Target, a TIR domain-containing protein from Clostridia: MSMTIFISHKQEDSNSATIVCTELKRLGVSAYLDLLDGDLMLDGEKLTSHIKNRLNSCTDLLVVMSKETQKSWWVPFEIGMASQLDFPIVSYLIDQVSLPEYLSYWPALKKINDLSKYIQAKTNVLNENTIYKKSYNFEKYATKRSQTDAFYKQLKNML

Starting design, a 66-residue minibinder: MTEEERDQEEFRREFRAANRAFLEAFEELSKEYASDADEEEAERAARKLFRKYVREWSKIVRKFKQ

A model of the two together, with the target as the first chain:
């Protein structure tokens, strides 16, 4: 299953987001940097279409979280839309920021080496499906939702 | 269905409903300020709306994390 991670970040966090994107690509994962356009928040229809169009070309959402990003009201739109698509949703925390409570349901990464755990969690889910299909002729996690829920369980156990 | 799977489904349902409510409220706010030149007032109203719904989302997260 191909994976394309949508990396959402504020302008102030572009250097850190680029480092994350580069590391994911080095780990063999497609990743796409996207700038949060907080100044466009007052055009709700354009905002919704913009985020929807960008998410439709991806499979996962990763939000780079800084003190500035914690106050962004754009993030709830992205989280809501990604949740509707059953995307994995993960935060990457920079500047030793604490994960906001409203995001605490989803996993958080704190350091660059945690990205390999992200990849391993995805691989573990794929391996289980491969074993089940070979042994039983069906996938254990047949839907995007079930794959995402299994991924959260795997990743949280590694962090 | 396990208890964990049931909790995940209930969280998903409640969170998606709260996000839909926020989207609807934000769209109404955007229409209200569409013909208004005072972007500072619009930004202030949007932040107030955001803080309201972050509190609601936090309540949902607390319910299913604890």

The site centres on a largely hydrophobic stretch of the target formed by W73, P76, F77, I79 and G80, together with the aromatics Y102, Y105 and W106. Charged target residues, including D86, E101, R145 and D149, border it. The binder lays two helices across this surface. All structures and outcomes here are computed, and none has been confirmed by experiment.

## Step 1: F11Q

Q: What is the binding outcome of F11Q?

A: Predicted binding is greatly impaired. F11, in the binder's first helix, rests against target Y105 and W106. With glutamine there, no reliable complex emerges, probably because a polar amide cannot replace a ring among aromatics. F11 stays.

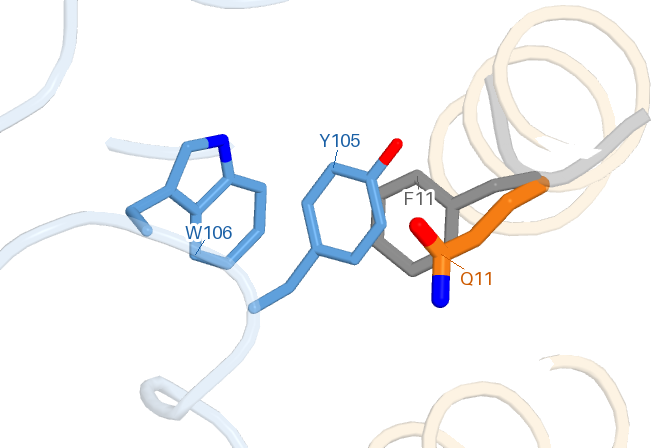
F11Q overlaid on the earlier pose beside target Y105 and W106, with the old side chain gray, the new one orange and target residues blue. Throughout, dashed lines are the polar contacts of just the one model drawn; the text follows the consensus of the predictions, so the two can differ.

## Step 2: F22E

Q: How does F22E alter the way the binder recognises the target?

A: Predicted recognition worsens sharply. F22, also in the first helix, lies against target F77, and the variant cannot be placed with confidence. Burying a carboxylate against that ring is likely costly. The substitution is dropped.

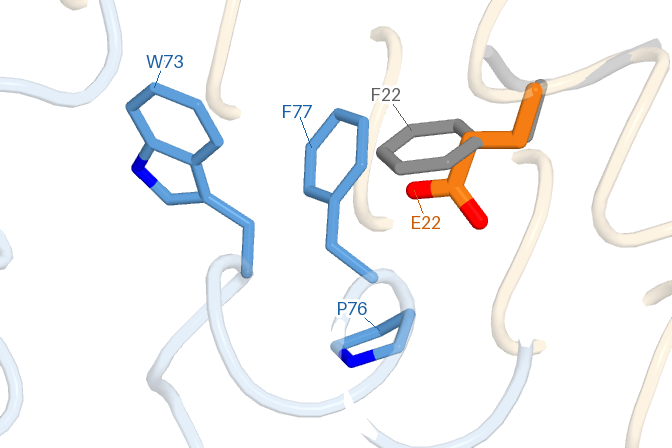
F22E overlaid on the earlier pose, with target W73, P76 and F77.

## Step 3: R16K

Q: If we swap in R16K, does the binder hold onto the target any differently?

A: Yes, its predicted hold weakens. R16, in the first helix, hydrogen bonds to both the side chain and backbone of target S83, leans on Q84 and forms a salt bridge with D86. Lysine keeps the bridge and makes a backbone hydrogen bond with Q84, but loses S83, suggesting that charge alone does not replace arginine's branched hydrogen bonding. R16 stays.

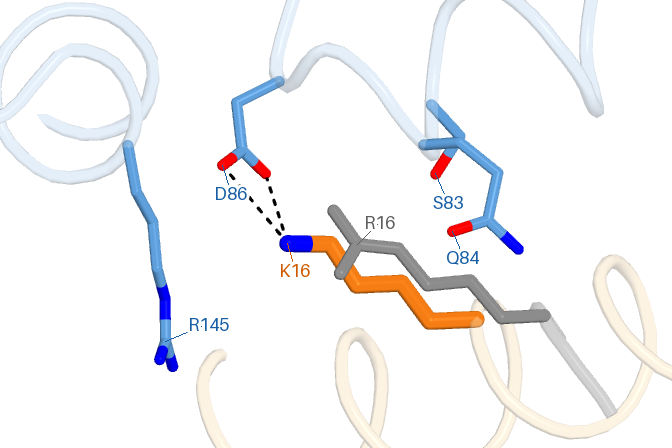
R16K with target S83, Q84, D86 and R145.

## Step 4: R16Y+F22Y+F26W+E39D

Q: How would you characterise binding with R16Y+F22Y+F26W+E39D?

A: It is predicted to be severely impaired. The set alters the binder's polar contacts at R16, its F22 and F26 rings on target F77, and E39, which only grazes target L42. No dependable pose results, and the blame cannot be divided. The starting design remains the best design so far.

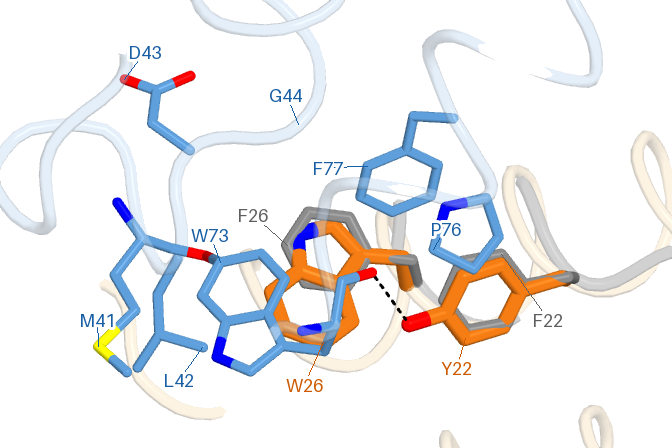
F26W and F22Y near target L42, G44, W73, P76 and F77.

## Step 5: A46K

Q: What does A46K do to recognition of the target?

A: Predicted recognition improves. A46, in the second helix, touches target W73, whereas the lysine has no lasting partner. Elsewhere, binder E27 and R47 gain hydrogen bonds to the backbones of target G44 and K71, respectively. Binder R16 loses its links to D86 and the S83 backbone but escapes the like charge of target R145. The benefit may therefore be indirect. A46K is carried forward.

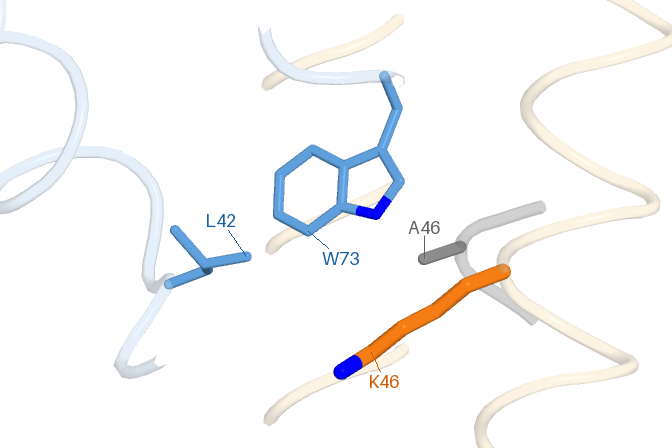
A46K with target L42 and W73.

## Step 6: Q8A+F22Y+F50A+S58N

Q: Does the binder hold on any differently with Q8A+F22Y+F50A+S58N?

A: Yes, it is expected to hold far less well. Binder F50, in the second helix, covers target S72, W73 and P76, while alanine reaches only W73. The pose moves, and binder Y22 adds a hydrogen bond to the W73 backbone. Contacts at positions 8 and 58 change little. Losing the F50 ring is a plausible cause, though it is not isolated. None is kept.

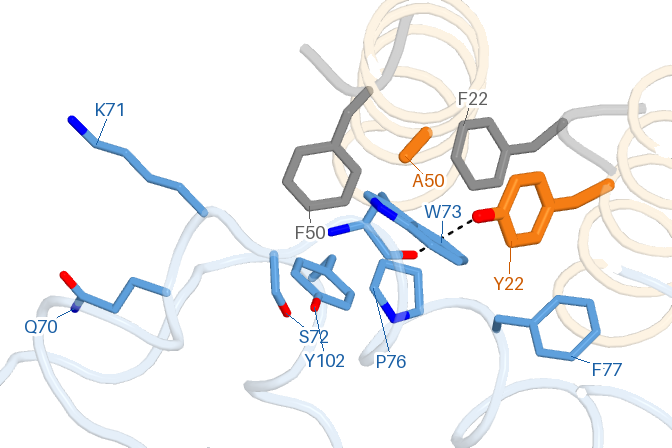
F50A and F22Y with target S72, W73, P76 and F77.

## Step 7: R16K

Q: What is the binding outcome of R16K now that the binder carries K46?

A: Predicted binding is greatly impaired. In this background binder R16 merely rests on target Q84, yet lysine leaves no trustworthy pose. That contact does not explain so large a loss. Arginine is retained.

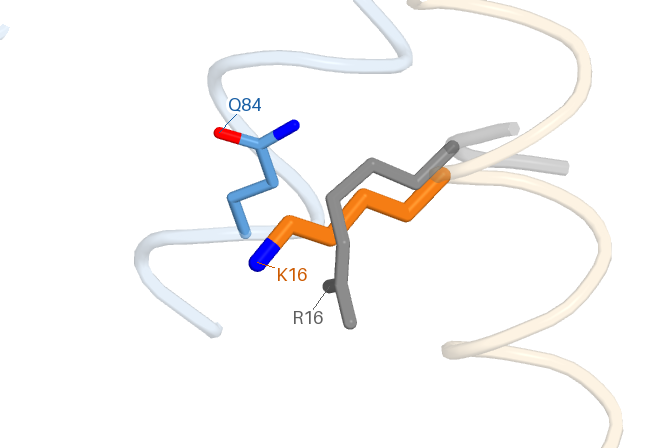
R16K beside target Q84.

## Step 8: F22I+E27T+S30V+F50A

Q: How does F22I+E27T+S30V+F50A alter recognition?

A: Modelled recognition becomes much worse. In a shifted pose, binder I22 only brushes target F77, T27 loses the glutamate's hydrogen bonds to the target backbone at G44 and E45, and A50 gives up target S72 and P76. Position 30 has no stable contact either way. Removing two central rings probably hollows out the interface. The set is discarded.

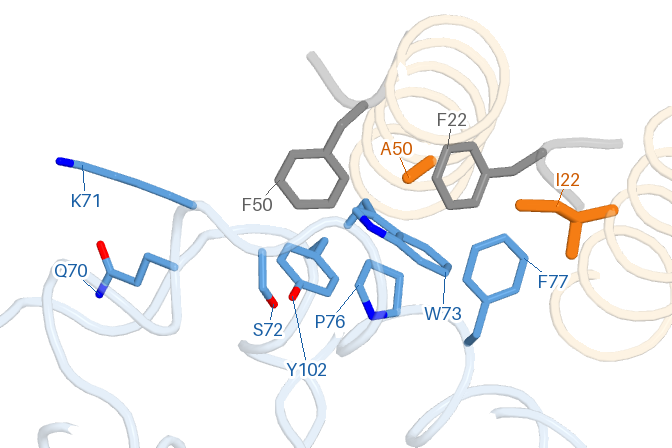
F50A and F22I with target S72, W73, P76 and F77.

## Step 9: W57M

Q: If we swap in W57M, does the binder's grip change?

A: Yes, the predicted grip is far weaker. W57, in the second helix, sits against target P76 and Y102. Methionine reaches both, but the binder shifts and its F26 leaves target W73. The broad, rigid indole may set the seating in a way a flexible chain cannot. W57 stays.

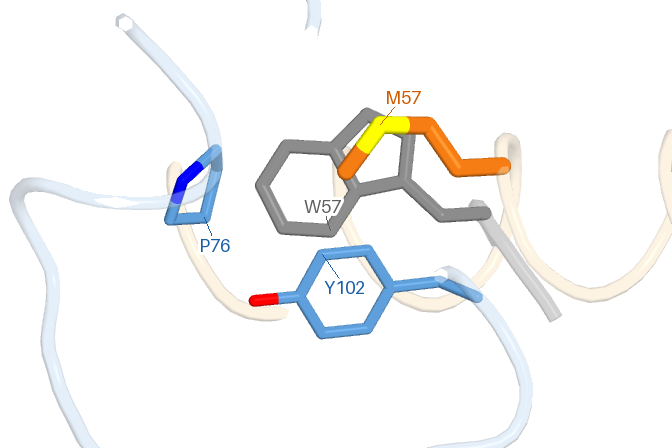
W57M with target P76 and Y102.

## Step 10: F15V

Q: How would you characterise binding with F15V?

A: It is predicted to suffer badly. F15, in the first helix, nestles against target I79 and W106, and the valine variant finds no convincing placement. Valine is hydrophobic too, but probably too short to fill this space. It is not kept.

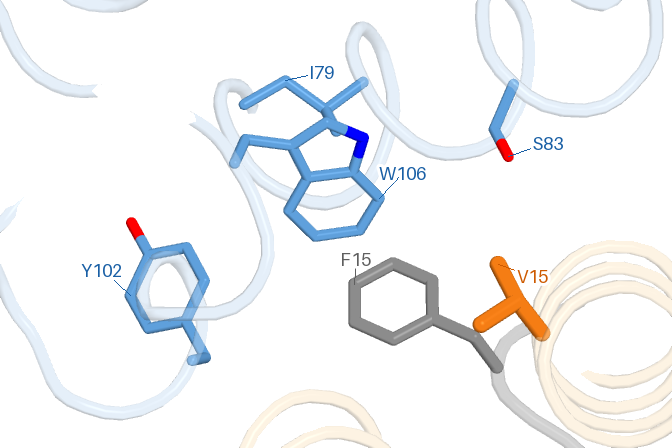
F15V with target I79, S83, Y102 and W106.

## Step 11: F26Y

Q: How does F26Y change the way the target is recognised?

A: Predicted recognition worsens greatly. Binder F26, in the first helix, lies on target W73. Tyrosine loses that contact and only skims target L40 and L42. Its hydroxyl may be hard to accommodate without a hydrogen-bond partner, displacing the ring. F26 stays.

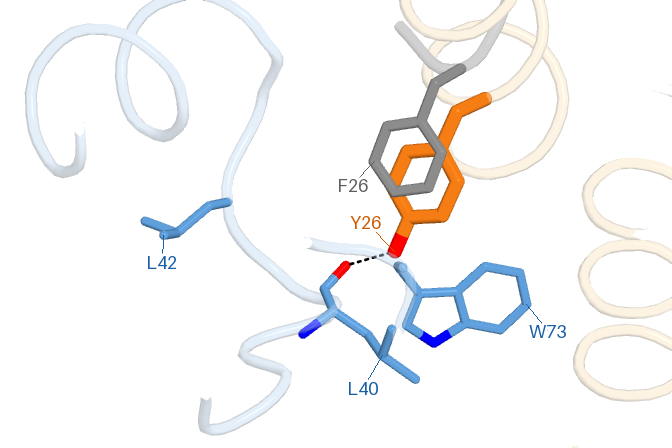
F26Y with target L40, L42 and W73.

## Step 12: F15W

Q: Does the F15W variant hold onto the target any differently?

A: Not really; the predicted hold is about the same. Tryptophan keeps target I79 and W106 and adds packing and a backbone hydrogen bond at P76, while binder R16 loses target Q84. The position seems to accept a larger ring without a net gain, so F15 stays.

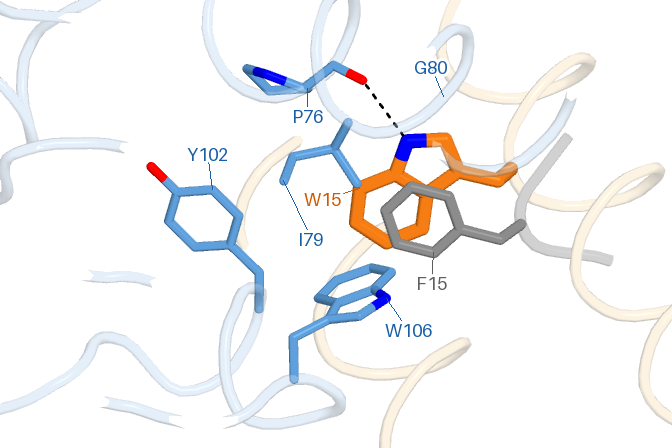
F15W with target P76, I79, G80, Y102 and W106.

## Step 13: R16K+K31R+R47E+S58D

Q: What is the binding outcome of R16K+K31R+R47E+S58D?

A: Predicted binding is impaired. Binder E47 loses the arginine's contacts with target W73 and the K71 backbone, and D58 puts a negative charge beside target E101. Binder K16 still touches target Q84, and position 31 remains unengaged. Charge repulsion and lost contacts may both contribute, though they do not explain why the set fares less badly than R16K alone. None is kept.

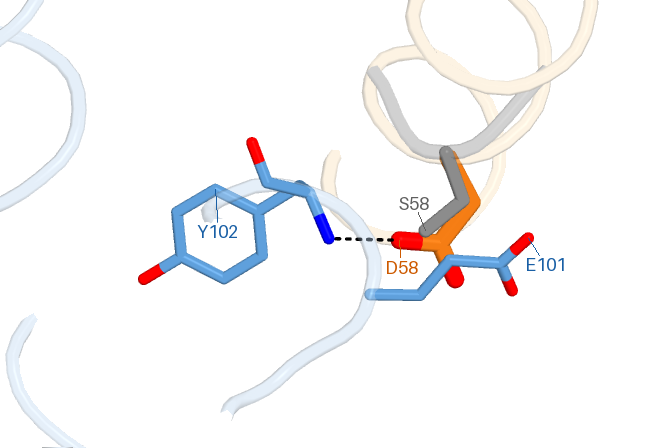
S58D with target E101 and Y102.

## Step 14: F15M+E27L+R47K+W57M

Q: What does F15M+E27L+R47K+W57M do to recognition?

A: Computed recognition worsens. Binder M15 scarcely reaches target W106, L27 touches target G44 and E45 without hydrogen bonding, and K47 has no lasting partner. M57 keeps target P76 and Y102 and adds I79 as the pose moves. Flexible chains may fit less snugly than the rings they replace, but no single cause is separable. The set is dropped.

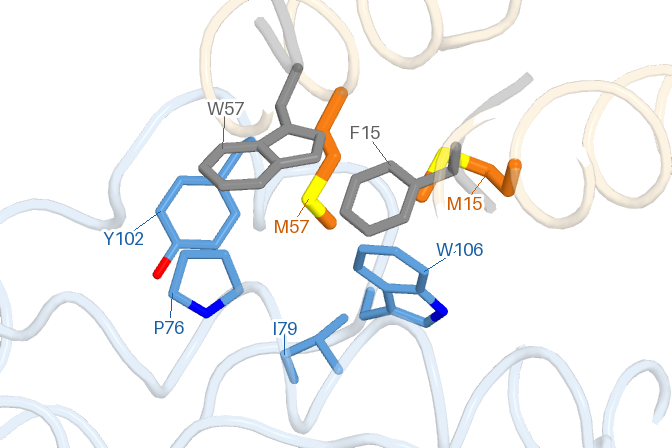
W57M and F15M with target P76, I79, Y102 and W106.

## Step 15: F11R

Q: If we swap in F11R, does the binder hold on differently?

A: Yes, it is predicted to lose much of its hold. Without the binder's phenyl ring on target Y105 and W106, no reliable complex is found. Arginine can stack on aromatics, but its failure alongside glutamine's suggests a need for a nonpolar ring. F11 stays.

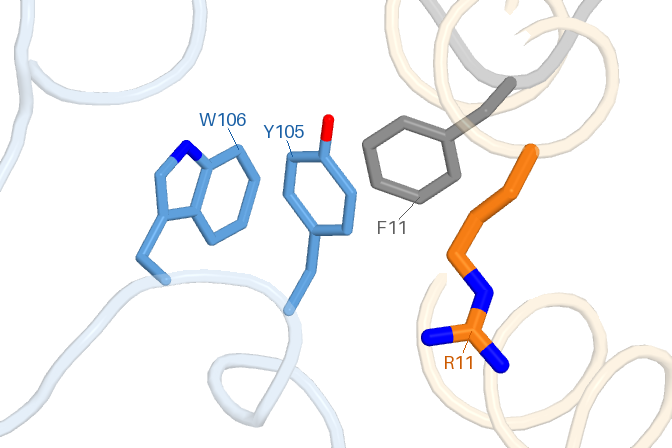
F11R with target Y105 and W106.

## Step 16: F22Y

Q: How would you characterise binding with F22Y alone?

A: Predicted binding is severely impaired. Binder F22 rests on target F77, and adding a hydroxyl leaves the binder without a credible pose. In this background, the polar group may cost more to bury than it returns. It is not adopted at this step.

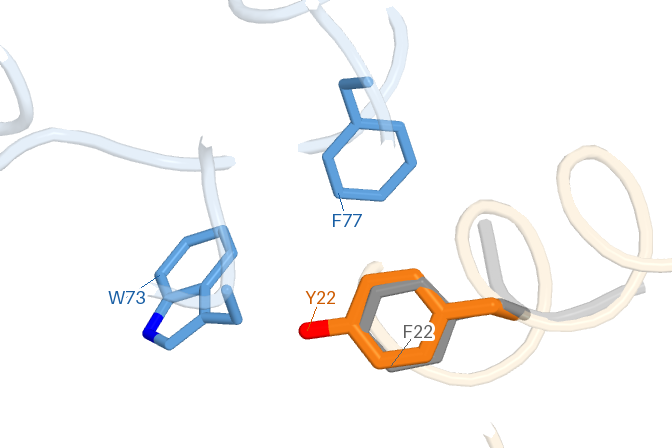
F22Y overlaid on the earlier pose, with target W73 and F77.

## Step 17: N19F+F22Y+R47M+S58N

Q: How does N19F+F22Y+R47M+S58N alter recognition?

A: Predicted recognition improves. In the first helix, N19 offers a hydrogen bond to the target's P76 backbone, whereas F19 spreads over P76, F77, G80, M81 and Q84. Binder Y22 lies against target P76 and F77 and hydrogen bonds to the W73 backbone. In the second helix, M47 keeps target W73 but loses the K71 bond, and N58 adds packing against target Y102. Binder R16 also regains target S83 and D86.

Filling the hydrophobic centre with F19 is an appealing explanation, but no variant isolates it. Since F22Y alone does badly, context appears to matter. All four substitutions join A46K in the best design so far.

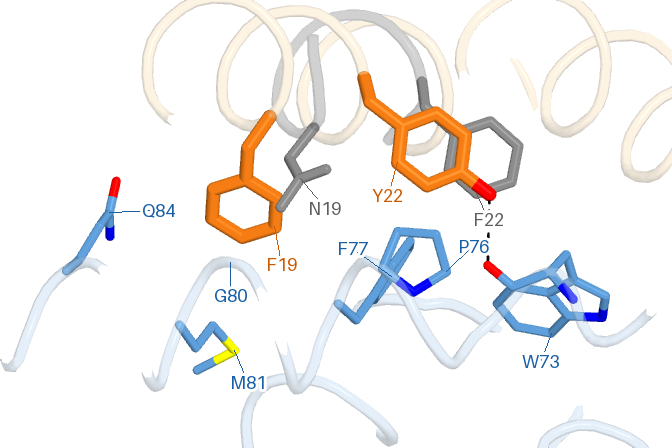
N19F and F22Y with target W73, P76, F77, G80, M81 and Q84.

## Step 18: F19H+Y22F+W57K+N58S

Q: Does F19H+Y22F+W57K+N58S change the binder's hold?

A: Yes, the expected hold is far weaker. Binder positions 22 and 58 revert, a more polar ring replaces F19, and a charged chain replaces W57 on target P76 and Y102. The complex can no longer be modelled confidently, plausibly because two hydrophobic contacts turn polar at once. None is kept.

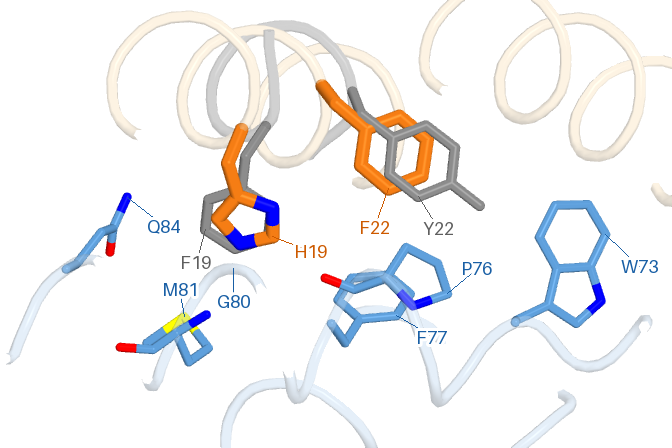
F19H and Y22F with target W73, P76, F77, G80, M81 and Q84.

## Step 19: L23V+S30L+K46F+V61Y

Q: What is the binding outcome of L23V+S30L+K46F+V61Y?

A: Predicted binding is greatly impaired. Binder V23 keeps target F77 and adds G80, M81 and Q84, and L30 meets target G44. F46 lies on target W73, as K46 by now does. Y61 trades target Y102 for E101 and S104, while binder F26 loses target G44. Leaving Y102 may hurt, but these mixed changes do not clearly explain the size of the loss. The set is discarded.

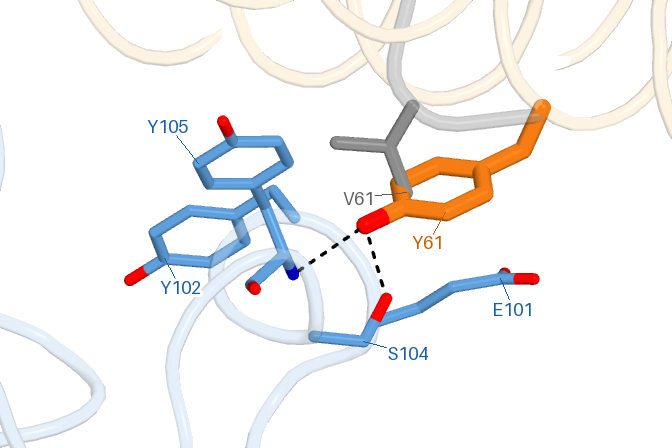
V61Y with target E101, Y102, S104 and Y105.

## The final design

The best design overall comes from step 17. It carries N19F+F22Y+A46K+R47M+S58N and is predicted to bind far better than the start.

Final sequence: MTEEERDQEEFRREFRAAFRAYLEAFEELSKEYASDADEEEAERAKMKLFRKYVREWNKIVRKFKQ

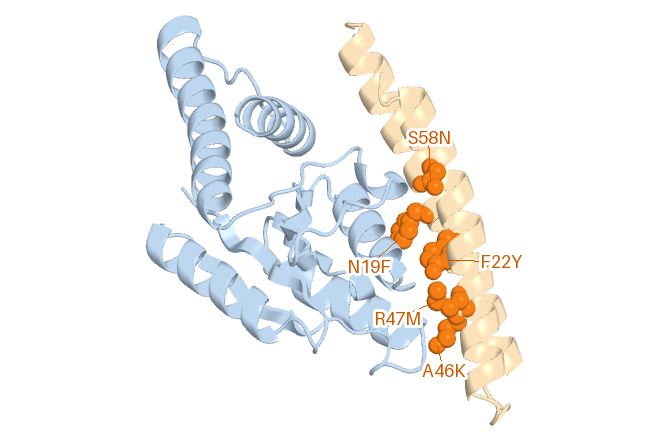
The final complex, with the target pale blue, the binder pale orange and side chains that differ from the start as orange spheres.

## What this target wants

The predictions favour a broad aromatic face. On the binder's first helix, that means F11 against target Y105 and W106, phenylalanine or tryptophan at 15 against target I79 and W106, and F26 against target W73 and F77. Binder F19 and Y22 cover the area around target P76 and F77, although they are supported only as a set with M47 and N58.

On the second helix, the favoured residues are F50 over target W73 and P76, and W57 over target P76 and Y102. The case for F50 rests on combined substitutions. Lysine is preferred to alanine at 46, perhaps indirectly. At the polar edge, the models favour arginine over lysine at binder position 16, where it can reach target S83 and D86.

The predictions argue against shrinking the binder's rings or exchanging them for flexible chains, and against polar residues at 11, glutamate at 22, tyrosine at 26 and tyrosine at 22 on its own. An acid at 58, beside target E101, is probably also best avoided.